# Mutating a nanobody against CheY

The target is the chemotaxis protein CheY from Sphingomonadaceae: MTPEKILVAPSPLIAIVDDDSGVRGSLDSLLRSAGMRGIGFAHAEDLLASTFSERVACVVTDLHMPGMTGLELQSEMTRRGCAAPVILMTAFPTEAAQNQAMAGGATAFLVKPIDPDALLDAIESVLP

The starting binder, a nanobody (VHH), is: QVQLQESGGGLVQPGGSLRLSCIASGRTEDIHMRGWFRQVPGKERTFVSGILLNGKSTYYVNSVKGRFTISRDRAKNTVYLQMNSLKPEDTAVYYCAAREPFGKEIYWGQGTQVTVSS

Here is the predicted structure of the unmutated complex.
């Protein structure tokens, strides 16, 4: 351990999982504005197949995606022992989905269009 | 190794109020979120409200918004649920919950009964 690592913490890396490239781009810009880094995935399976699933500080995922859903991603990360906290977002909230997300350990369940302050608050609440 | 203890349940008439408390003890320094769930016999435990301990956000299920308020007292390591305008459908056992940001488990209290009946 060196003094430089103690004095300058690396920017947190946040996974963004959403099949909409516009959403991934907007969230990447938001994260950069807050001193964080984003890495985007169009499919939940791509995050899980990558080494990033064990390296990101947090996962922000859409609920409804082709293939694996955001709730299934949350469950699979739990099953694999991945530590990263999960934040779900959706344009189509239901109480059942909110309950499943929160009971599964999600940090937040956010409704699109995303309030930038709410998203950053949720992410920052789980950072070291 | 977090222990949670609820209190404040009871019997009230519709339109009444109760305040639930949840004291946390043990290794609580890594808990980032506290909250409340409720359970009706024969049904699954469902989310009611949550509060981010290291942030400003609070969360509510739609059916309790405007009636319930979650808050905390950091010095007492206690989270409260103020329940106003209670309805018969709020009748349940209420459990407090706690989560670590990097943990997989939700820690649960023992539950406190809330009964709303005329």
């Amino acid at each position: 351990m060196t003094p430089e690592k103690i004095l300058v913490a690396p920017s947190p890396l946040i996974a963004i999982v959403d099949d909409d490239s516009g959403v991934r781009g907007s969230l990447d810009s938001l994260l950069r504005s807050a001193g964080m880094r984003g890495i985007g995935f169009a499919h939940a399976e791509d995050l899980l197949a990558s080494t990033f699933s064990e390296r990101v500080a947090c996962v922000v995922t859409d609920l409804h995606m082709p293939g694996m859903t955001g709730l299934e991603l949350q469950s699979e990360m739990t099953r694999r022992g991945c530590a990263a906290p999960v934040i779900l977002m959706t344009a189509f909230p239901t109480e059942a989905a909110q309950n499943q997300a929160m009971a599964g350990g999600a940090t937040a369940f956010l409704v699109k269009p995303i309030d930038p302050d709410a998203l950053l608050d949720a992410i920052e609440s789980v950072l070291p | 190794q977090v222990q949670l203890q609820e209190s404040g349940g009871g019997l009230v008439q519709p339109g009444g109020s109760l305040r639930l408390s949840c004291i946390a003890s043990g290794r609580t320094e890594d808990i980032h979120m506290r909250g409340w769930f409720r359970q009706v016999p024969g049904k699954e435990r469902t989310f009611v409200s949550g509060i981010l301990l290291n942030g400003k956000s609070t969360y509510y299920v739609n059916s309790v918004k405007g009636r319930f308020t979650i808050s905390r007292d950091r010095a007492k390591n206690t989270v409260y649920l103020q329940m106003n305008s209670l309805k018969p459908e709020d009748t349940a056992v209420y459990y407090c919950a706690a989560r670590e940001p990097f943990g997989k488990e939700i820690y649960w209290g023992q539950g406190t009964q809330v009964t709303v009946s005329s």

All structures and outcomes here are computed predictions, and none has been measured. Numbering is sequential along each chain and follows no antibody scheme.

The site combines helix, strand and loop. The nanobody's framework lies along the CheY helix bearing E95, Q98, N99, M102 and A103. CDR1 reaches target T107, CDR2 meets strand residue A108 and the helix bearing D121, A122 and S125, and CDR3 extends to target A83, P85 and V126. The starting design is our first lead, and each variant is built on and compared with the current lead.

## 1. K56→S

As long as it carries K56→S, the binder is predicted to fall far short of the current lead. In CDR2, K56 hydrogen-bonds through its backbone to target D121, which serine only grazes. Since a backbone bond is lost, I suspect the side chain helps set the loop's shape.

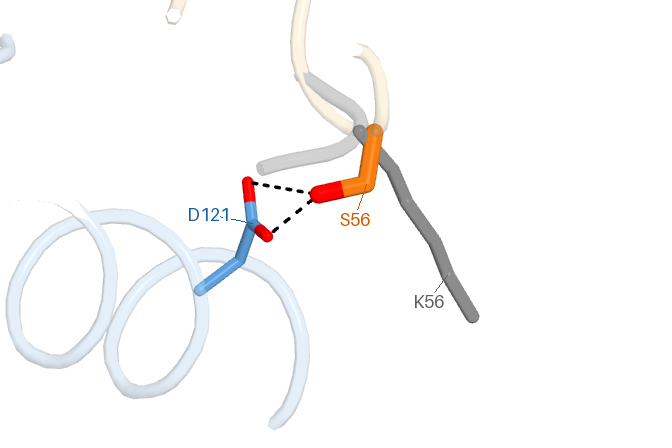
K56→S beside target D121, with the old side chain gray, the new one orange and the target residue blue. Here and below, any dashes link polar atoms that lie close in one sampled model; only those that persist from model to model count as bonds in the text.

## 2. S57→T and Y59→D

My read on S57→T with Y59→D is a large loss in predicted affinity. In CDR2, S57 bonds to target D121 through backbone and side chain, while Y59 rests on target A108. The variant has no reliable placement. Threonine's methyl may crowd the site, or aspartate may suit a nonpolar contact poorly; the effects can't be separated.

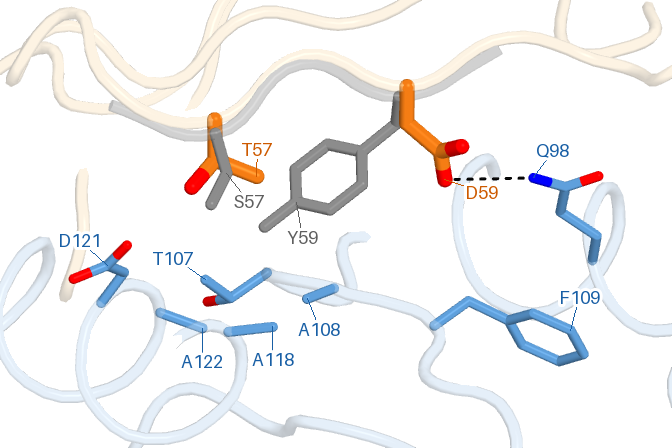
S57→T and Y59→D, with target residues including A108 and D121.

## 3. E105→F

E105→F makes the nanobody a weaker binder in the model. Neither glutamate nor phenylalanine at this CDR3 position keeps a steady hold on CheY, so the contacts don't explain the loss.

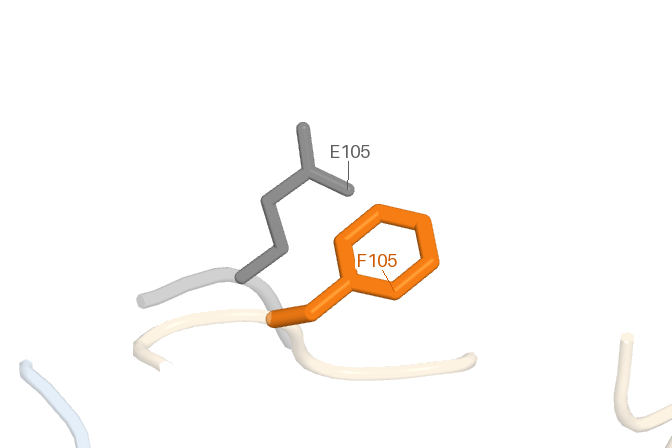
E105→F, with no target residue near enough to draw.

## 4. S57→N and P101→L

With S57→N and P101→L, the modelled complex seems far more loosely bound. The lead uses S57 to bond to target D121, and CDR3's P101 to lean on target V126. The variant finds no convincing pose. Either a longer polar side chain or the loss of proline's rigidity could be responsible.

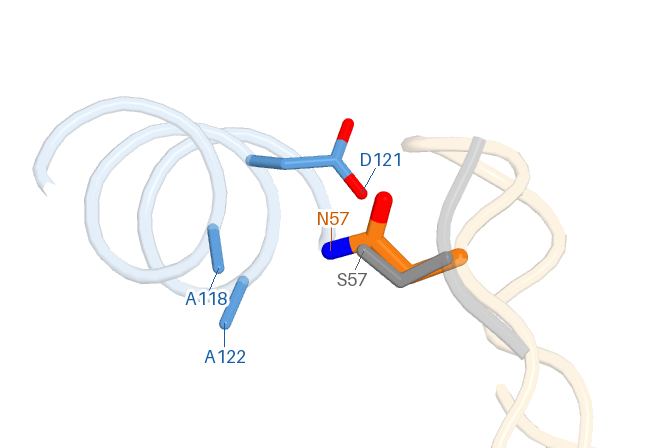
S57→N near target A118, D121 and A122, with the variant laid onto the lead's pose.

## 5. F102→M

Carrying F102→M, the binder is expected to track the current lead closely. The CDR3 phenylalanine covers target A83 and P85, whereas methionine keeps only A83. A flexible hydrophobic side chain apparently serves about as well as a ring against this loop. With no clear gain, the binder keeps F102.

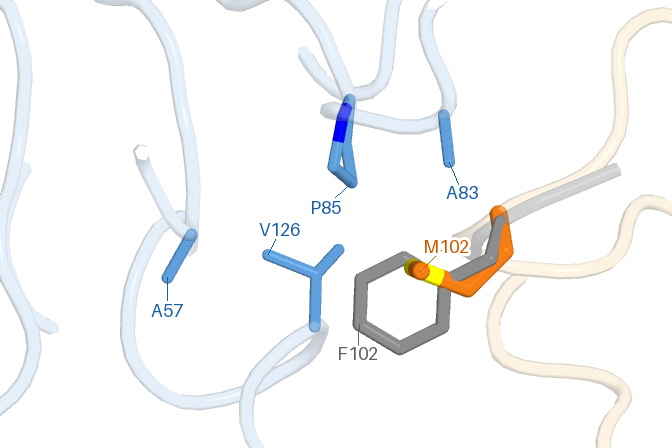
Binder F102→M among target A57, A83, P85 and V126.

## 6. K56→R and I106→L

I read K56→R with I106→L as a loss in computed affinity. Arginine preserves the charge but loses the backbone bond to target D121, and binder N54 loses its bond to the backbone of target S125. In CDR3, leucine retains isoleucine's contact with target A103 and adds G105. The loosened CDR2 looks the likelier cause, though neither mutation is tested alone.

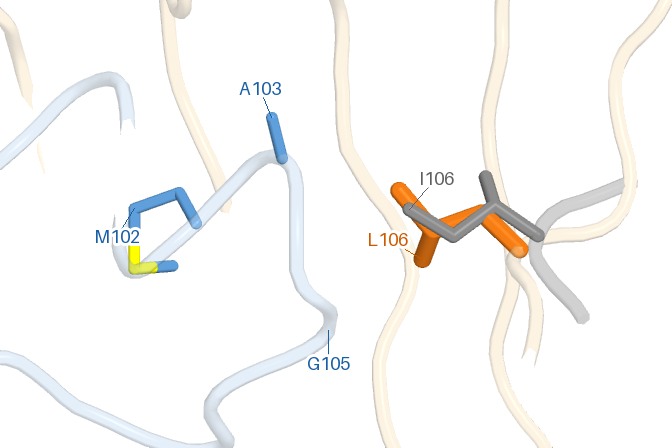
I106→L beside target M102, A103 and G105.

## 7. N54→I and I106→R

Together, N54→I and I106→R make predicted binding much weaker. The nanobody adopts a different pose. Its residue 54 gives up bonding and packing with target S125 and merely brushes S33, while its residue 106 leaves target A103 for salt bridges with D117 and D121. New charge pairs need not compensate for a displaced interface.

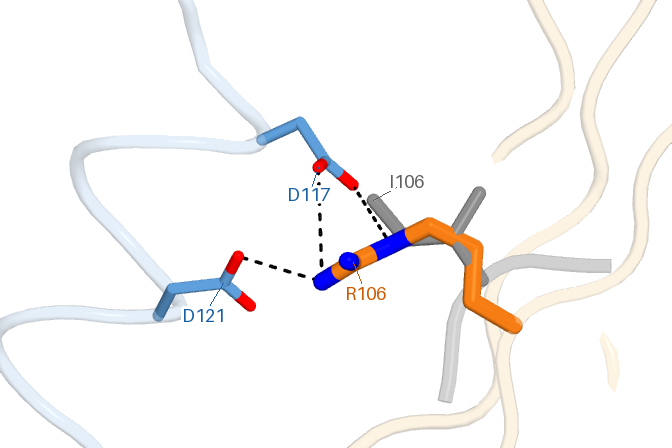
I106→R with target D117 and D121, the old binder laid onto the new pose.

## 8. H32→Q

With H32→Q, the complex is predicted to be more loosely bound. In CDR1, histidine hydrogen-bonds to target T107 and lies against V126. Glutamine keeps the bond but loses the packing, which suggests that the ring contributes useful surface.

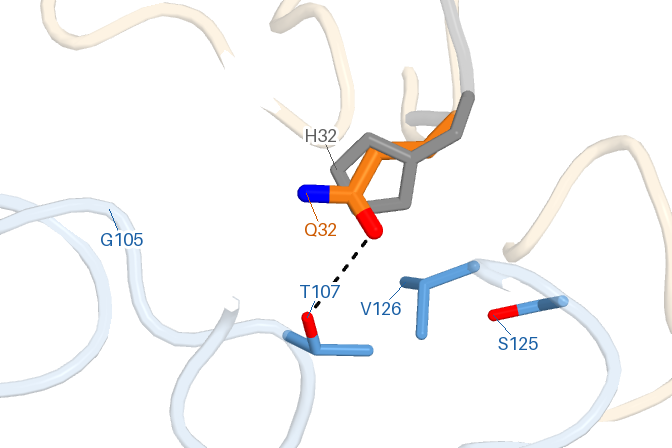
H32→Q near target G105, T107, S125 and V126.

## 9. L52→N

Once L52→N is included, the binder is expected to trail the current lead by a wide margin. This CDR2 leucine sits against target A122 and S125, and the variant cannot be placed with confidence. Asparagine is similar in size, so I suspect the cost lies in burying a polar amide.

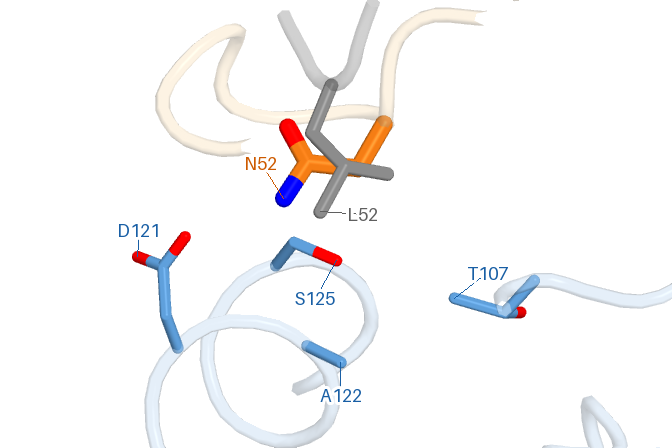
L52→N among target T107, D121, A122 and S125.

## 10. M33→I

For M33→I, the prediction points to a loss in affinity. The CDR1 methionine touches target M102 and T107, but isoleucine makes no lasting contact, perhaps because it branches next to the backbone.

The interface shifts around it. Binder R34 now packs against target T107 and bonds to its backbone, and binder I106 reaches target G105. Meanwhile, binder H32 loses target V126, and binder N54 lets go of target S125.

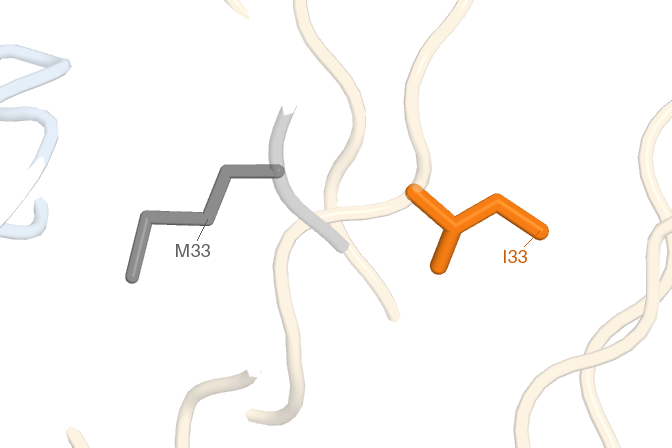
M33→I, with the old binder laid onto the new pose and no target residue close enough to draw.

## 11. P101→F

P101→F makes the nanobody bind far worse in the model. Proline's contact with target V126 disappears, the phenyl ring finds no stable partner, and framework Y60 loses its backbone bond to target Q98. Proline may hold CDR3 in a shape that helps seat the whole domain.

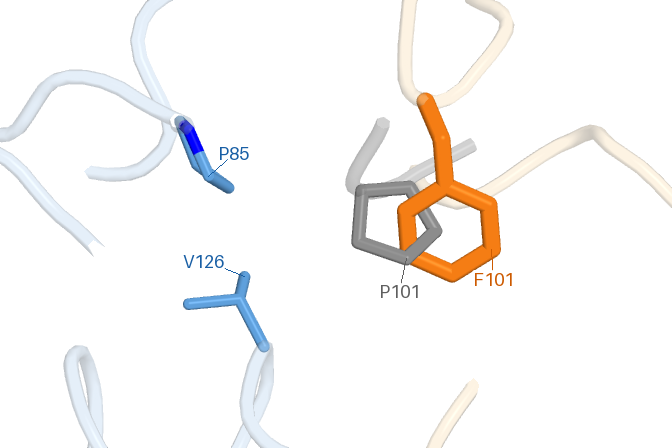
P101→F near target P85 and V126.

## 12. M33→L and R34→M

With M33→L and R34→M, the modelled complex seems more tightly bound, and this variant becomes the current lead. Leucine keeps target T107 but gives up target M102. Binder position 34, also in CDR1, has no persistent contact before or after.

The added contacts are in CDR3, where F102 now also reaches target A57 and A84. That suggests an indirect improvement in seating, which I can't assign to either mutation alone. Both carry forward.

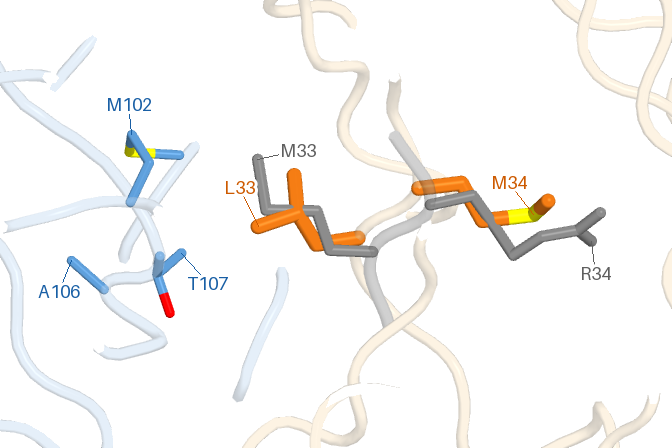
M33→L and R34→M with target M102, A106 and T107.

## 13. G55→Y

As long as G55→Y is present, predicted binding falls far below the current lead's. This CDR2 glycine only skims target D121, and tyrosine leaves no dependable pose. The turn may need glycine's backbone freedom, or it may lack room for a ring.

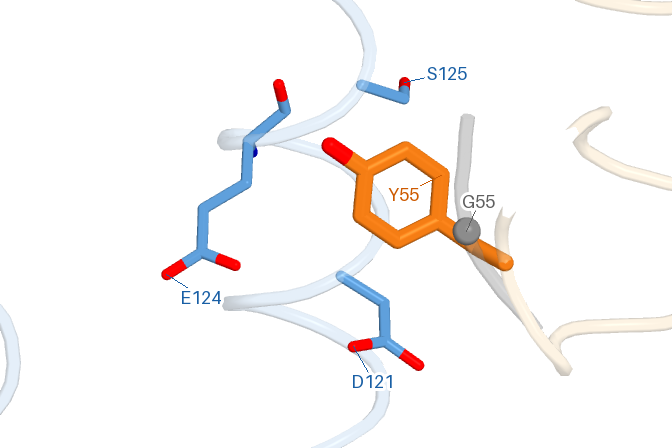
G55→Y near target D121, E124 and S125.

## 14. S57→Y

My reading of S57→Y is a steep drop in predicted affinity. Where serine bonds to target D121, the tyrosine variant has no trustworthy placement. A small hydroxyl side chain probably fits this spot closely, which would also agree with the paired variants carrying threonine and asparagine.

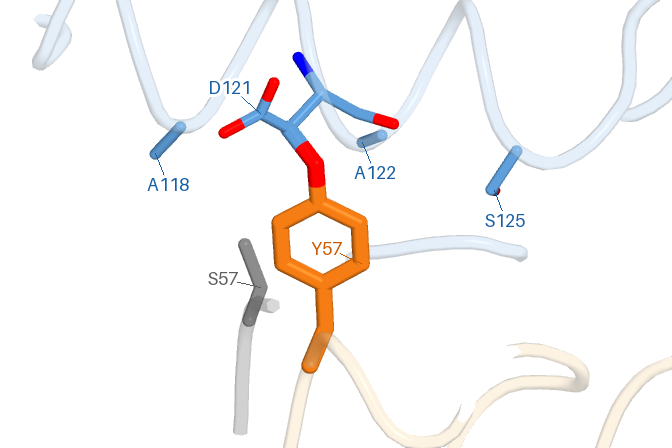
S57→Y beside target A118, D121, A122 and S125.

## 15. L52→I and Y59→H

L52→I with Y59→H makes computed binding much weaker. In the current lead, L52 touches target D121, A122 and S125; isoleucine retains only A122. Histidine trades tyrosine's packing on target A108 for glancing contact with A108, F109 and L110. Binder L33 also loses target T107, and binder F102 loses target A57 and A84. Even conservative mutations seem able to loosen distant packing.

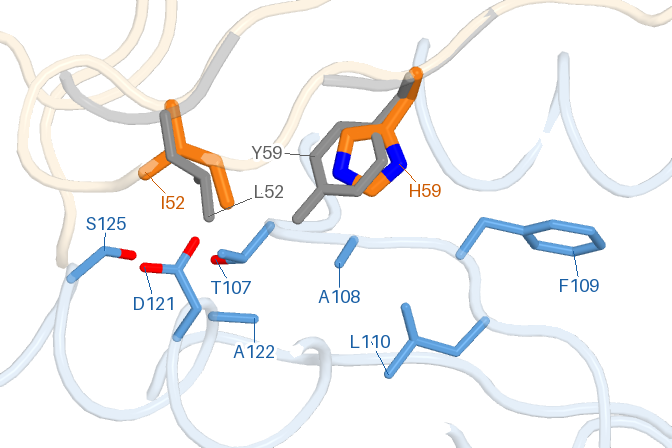
L52→I and Y59→H, with target residues including A108, D121, A122 and S125.

## 16. N54→R

With N54→R, the complex is predicted to be tighter, and the mutation joins the current lead. Asparagine lies against target S125 and bonds to its backbone. Arginine preserves that packing but bonds to the backbone of target L127 instead. Its length plausibly lets it cover the helix end while donating a hydrogen bond beyond it, a bond the earlier isoleucine side chain could not offer.

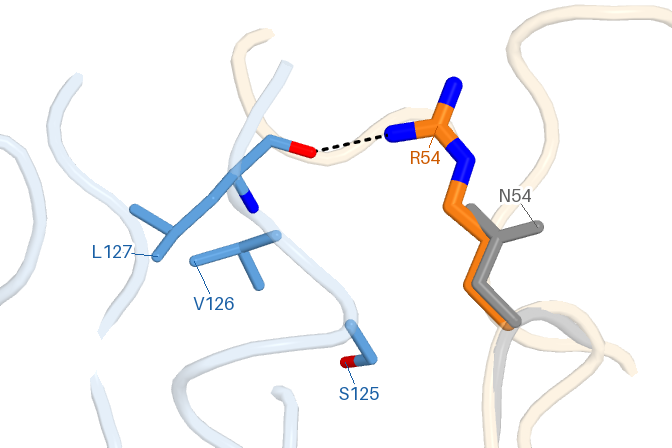
N54→R beside target S125, V126 and L127.

## 17. H32→N

With H32→N included, the binder is expected to roughly match the current lead, so H32 stays. Histidine here bonds to target T107 and touches S125 and V126, while asparagine simply bonds to S125. The ring is therefore not indispensable. The new bond may compensate in a way glutamine does not, though the two are tested on different leads.

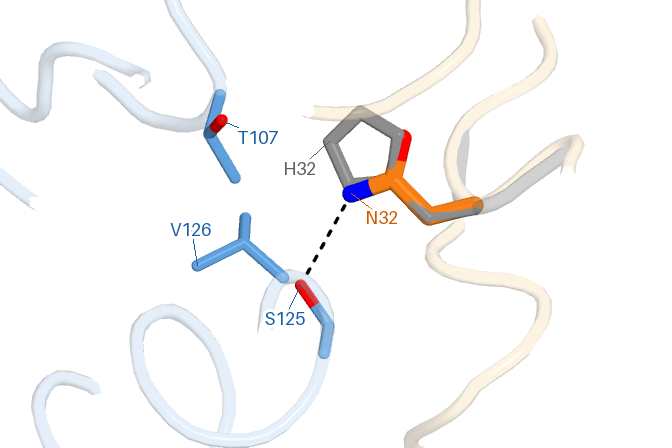
H32→N near target T107, S125 and V126.

## 18. L52→Y

I read L52→Y as a large loss in modelled affinity. Leucine fits against target D121, A122 and S125, whereas tyrosine yields no well-defined pose. Taken with asparagine and the paired isoleucine variant, this suggests a space sensitive to polarity, size and perhaps branching.

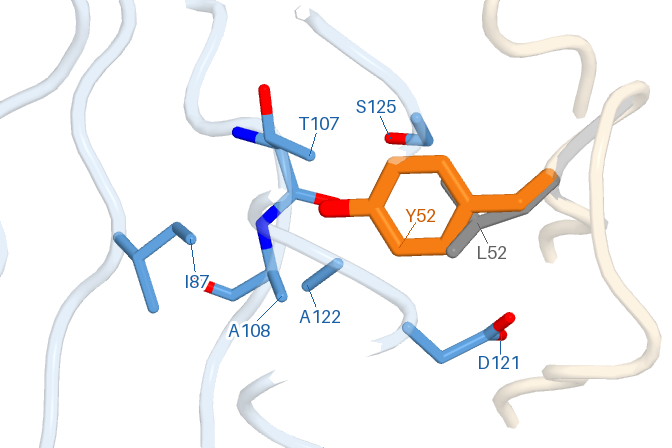
L52→Y laid onto the lead's pose, with target residues including I87, D121, A122 and S125.

## What CheY wants from a binder

The best design carries M33→L, R34→M and N54→R, and is predicted to bind far better than the start, with a confidently modelled interface.

Its sequence is: QVQLQESGGGLVQPGGSLRLSCIASGRTEDIHLMGWFRQVPGKERTFVSGILLRGKSTYYVNSVKGRFTISRDRAKNTVYLQMNSLKPEDTAVYYCAAREPFGKEIYWGQGTQVTVSS

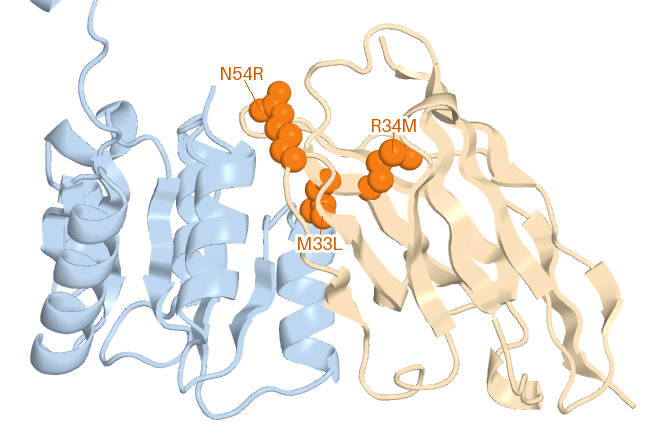
The whole final complex, with CheY pale blue, the nanobody pale orange and the side chains that differ from the start as orange spheres.

The predictions favor a CDR2 fitted closely to the target helix around D121 to S125. On the binder, that means leucine at 52, a long hydrogen-bond donor such as arginine at 54, glycine at 55, and K56 and S57 bonding to target D121. Binder Y59 covers target A108, though it is only ever changed alongside another mutation.

In CDR1, they favor histidine or asparagine at 32 and the L33/M34 pair. In CDR3, they favor proline at 101 and a hydrophobic side chain, phenylalanine or methionine, at 102, with E105 and I106 retained. Framework F37, T46, F47, Y60 and V61 hold the target helix from E95 to A103, but their preferences are untested.

The predictions argue against tyrosine at binder positions 52, 55 and 57, a polar amide at 52, isoleucine at 33 and replacing P101. They also caution against judging a mutation by its new contacts alone, since several variants gain some, give up established ones and are predicted to bind more weakly.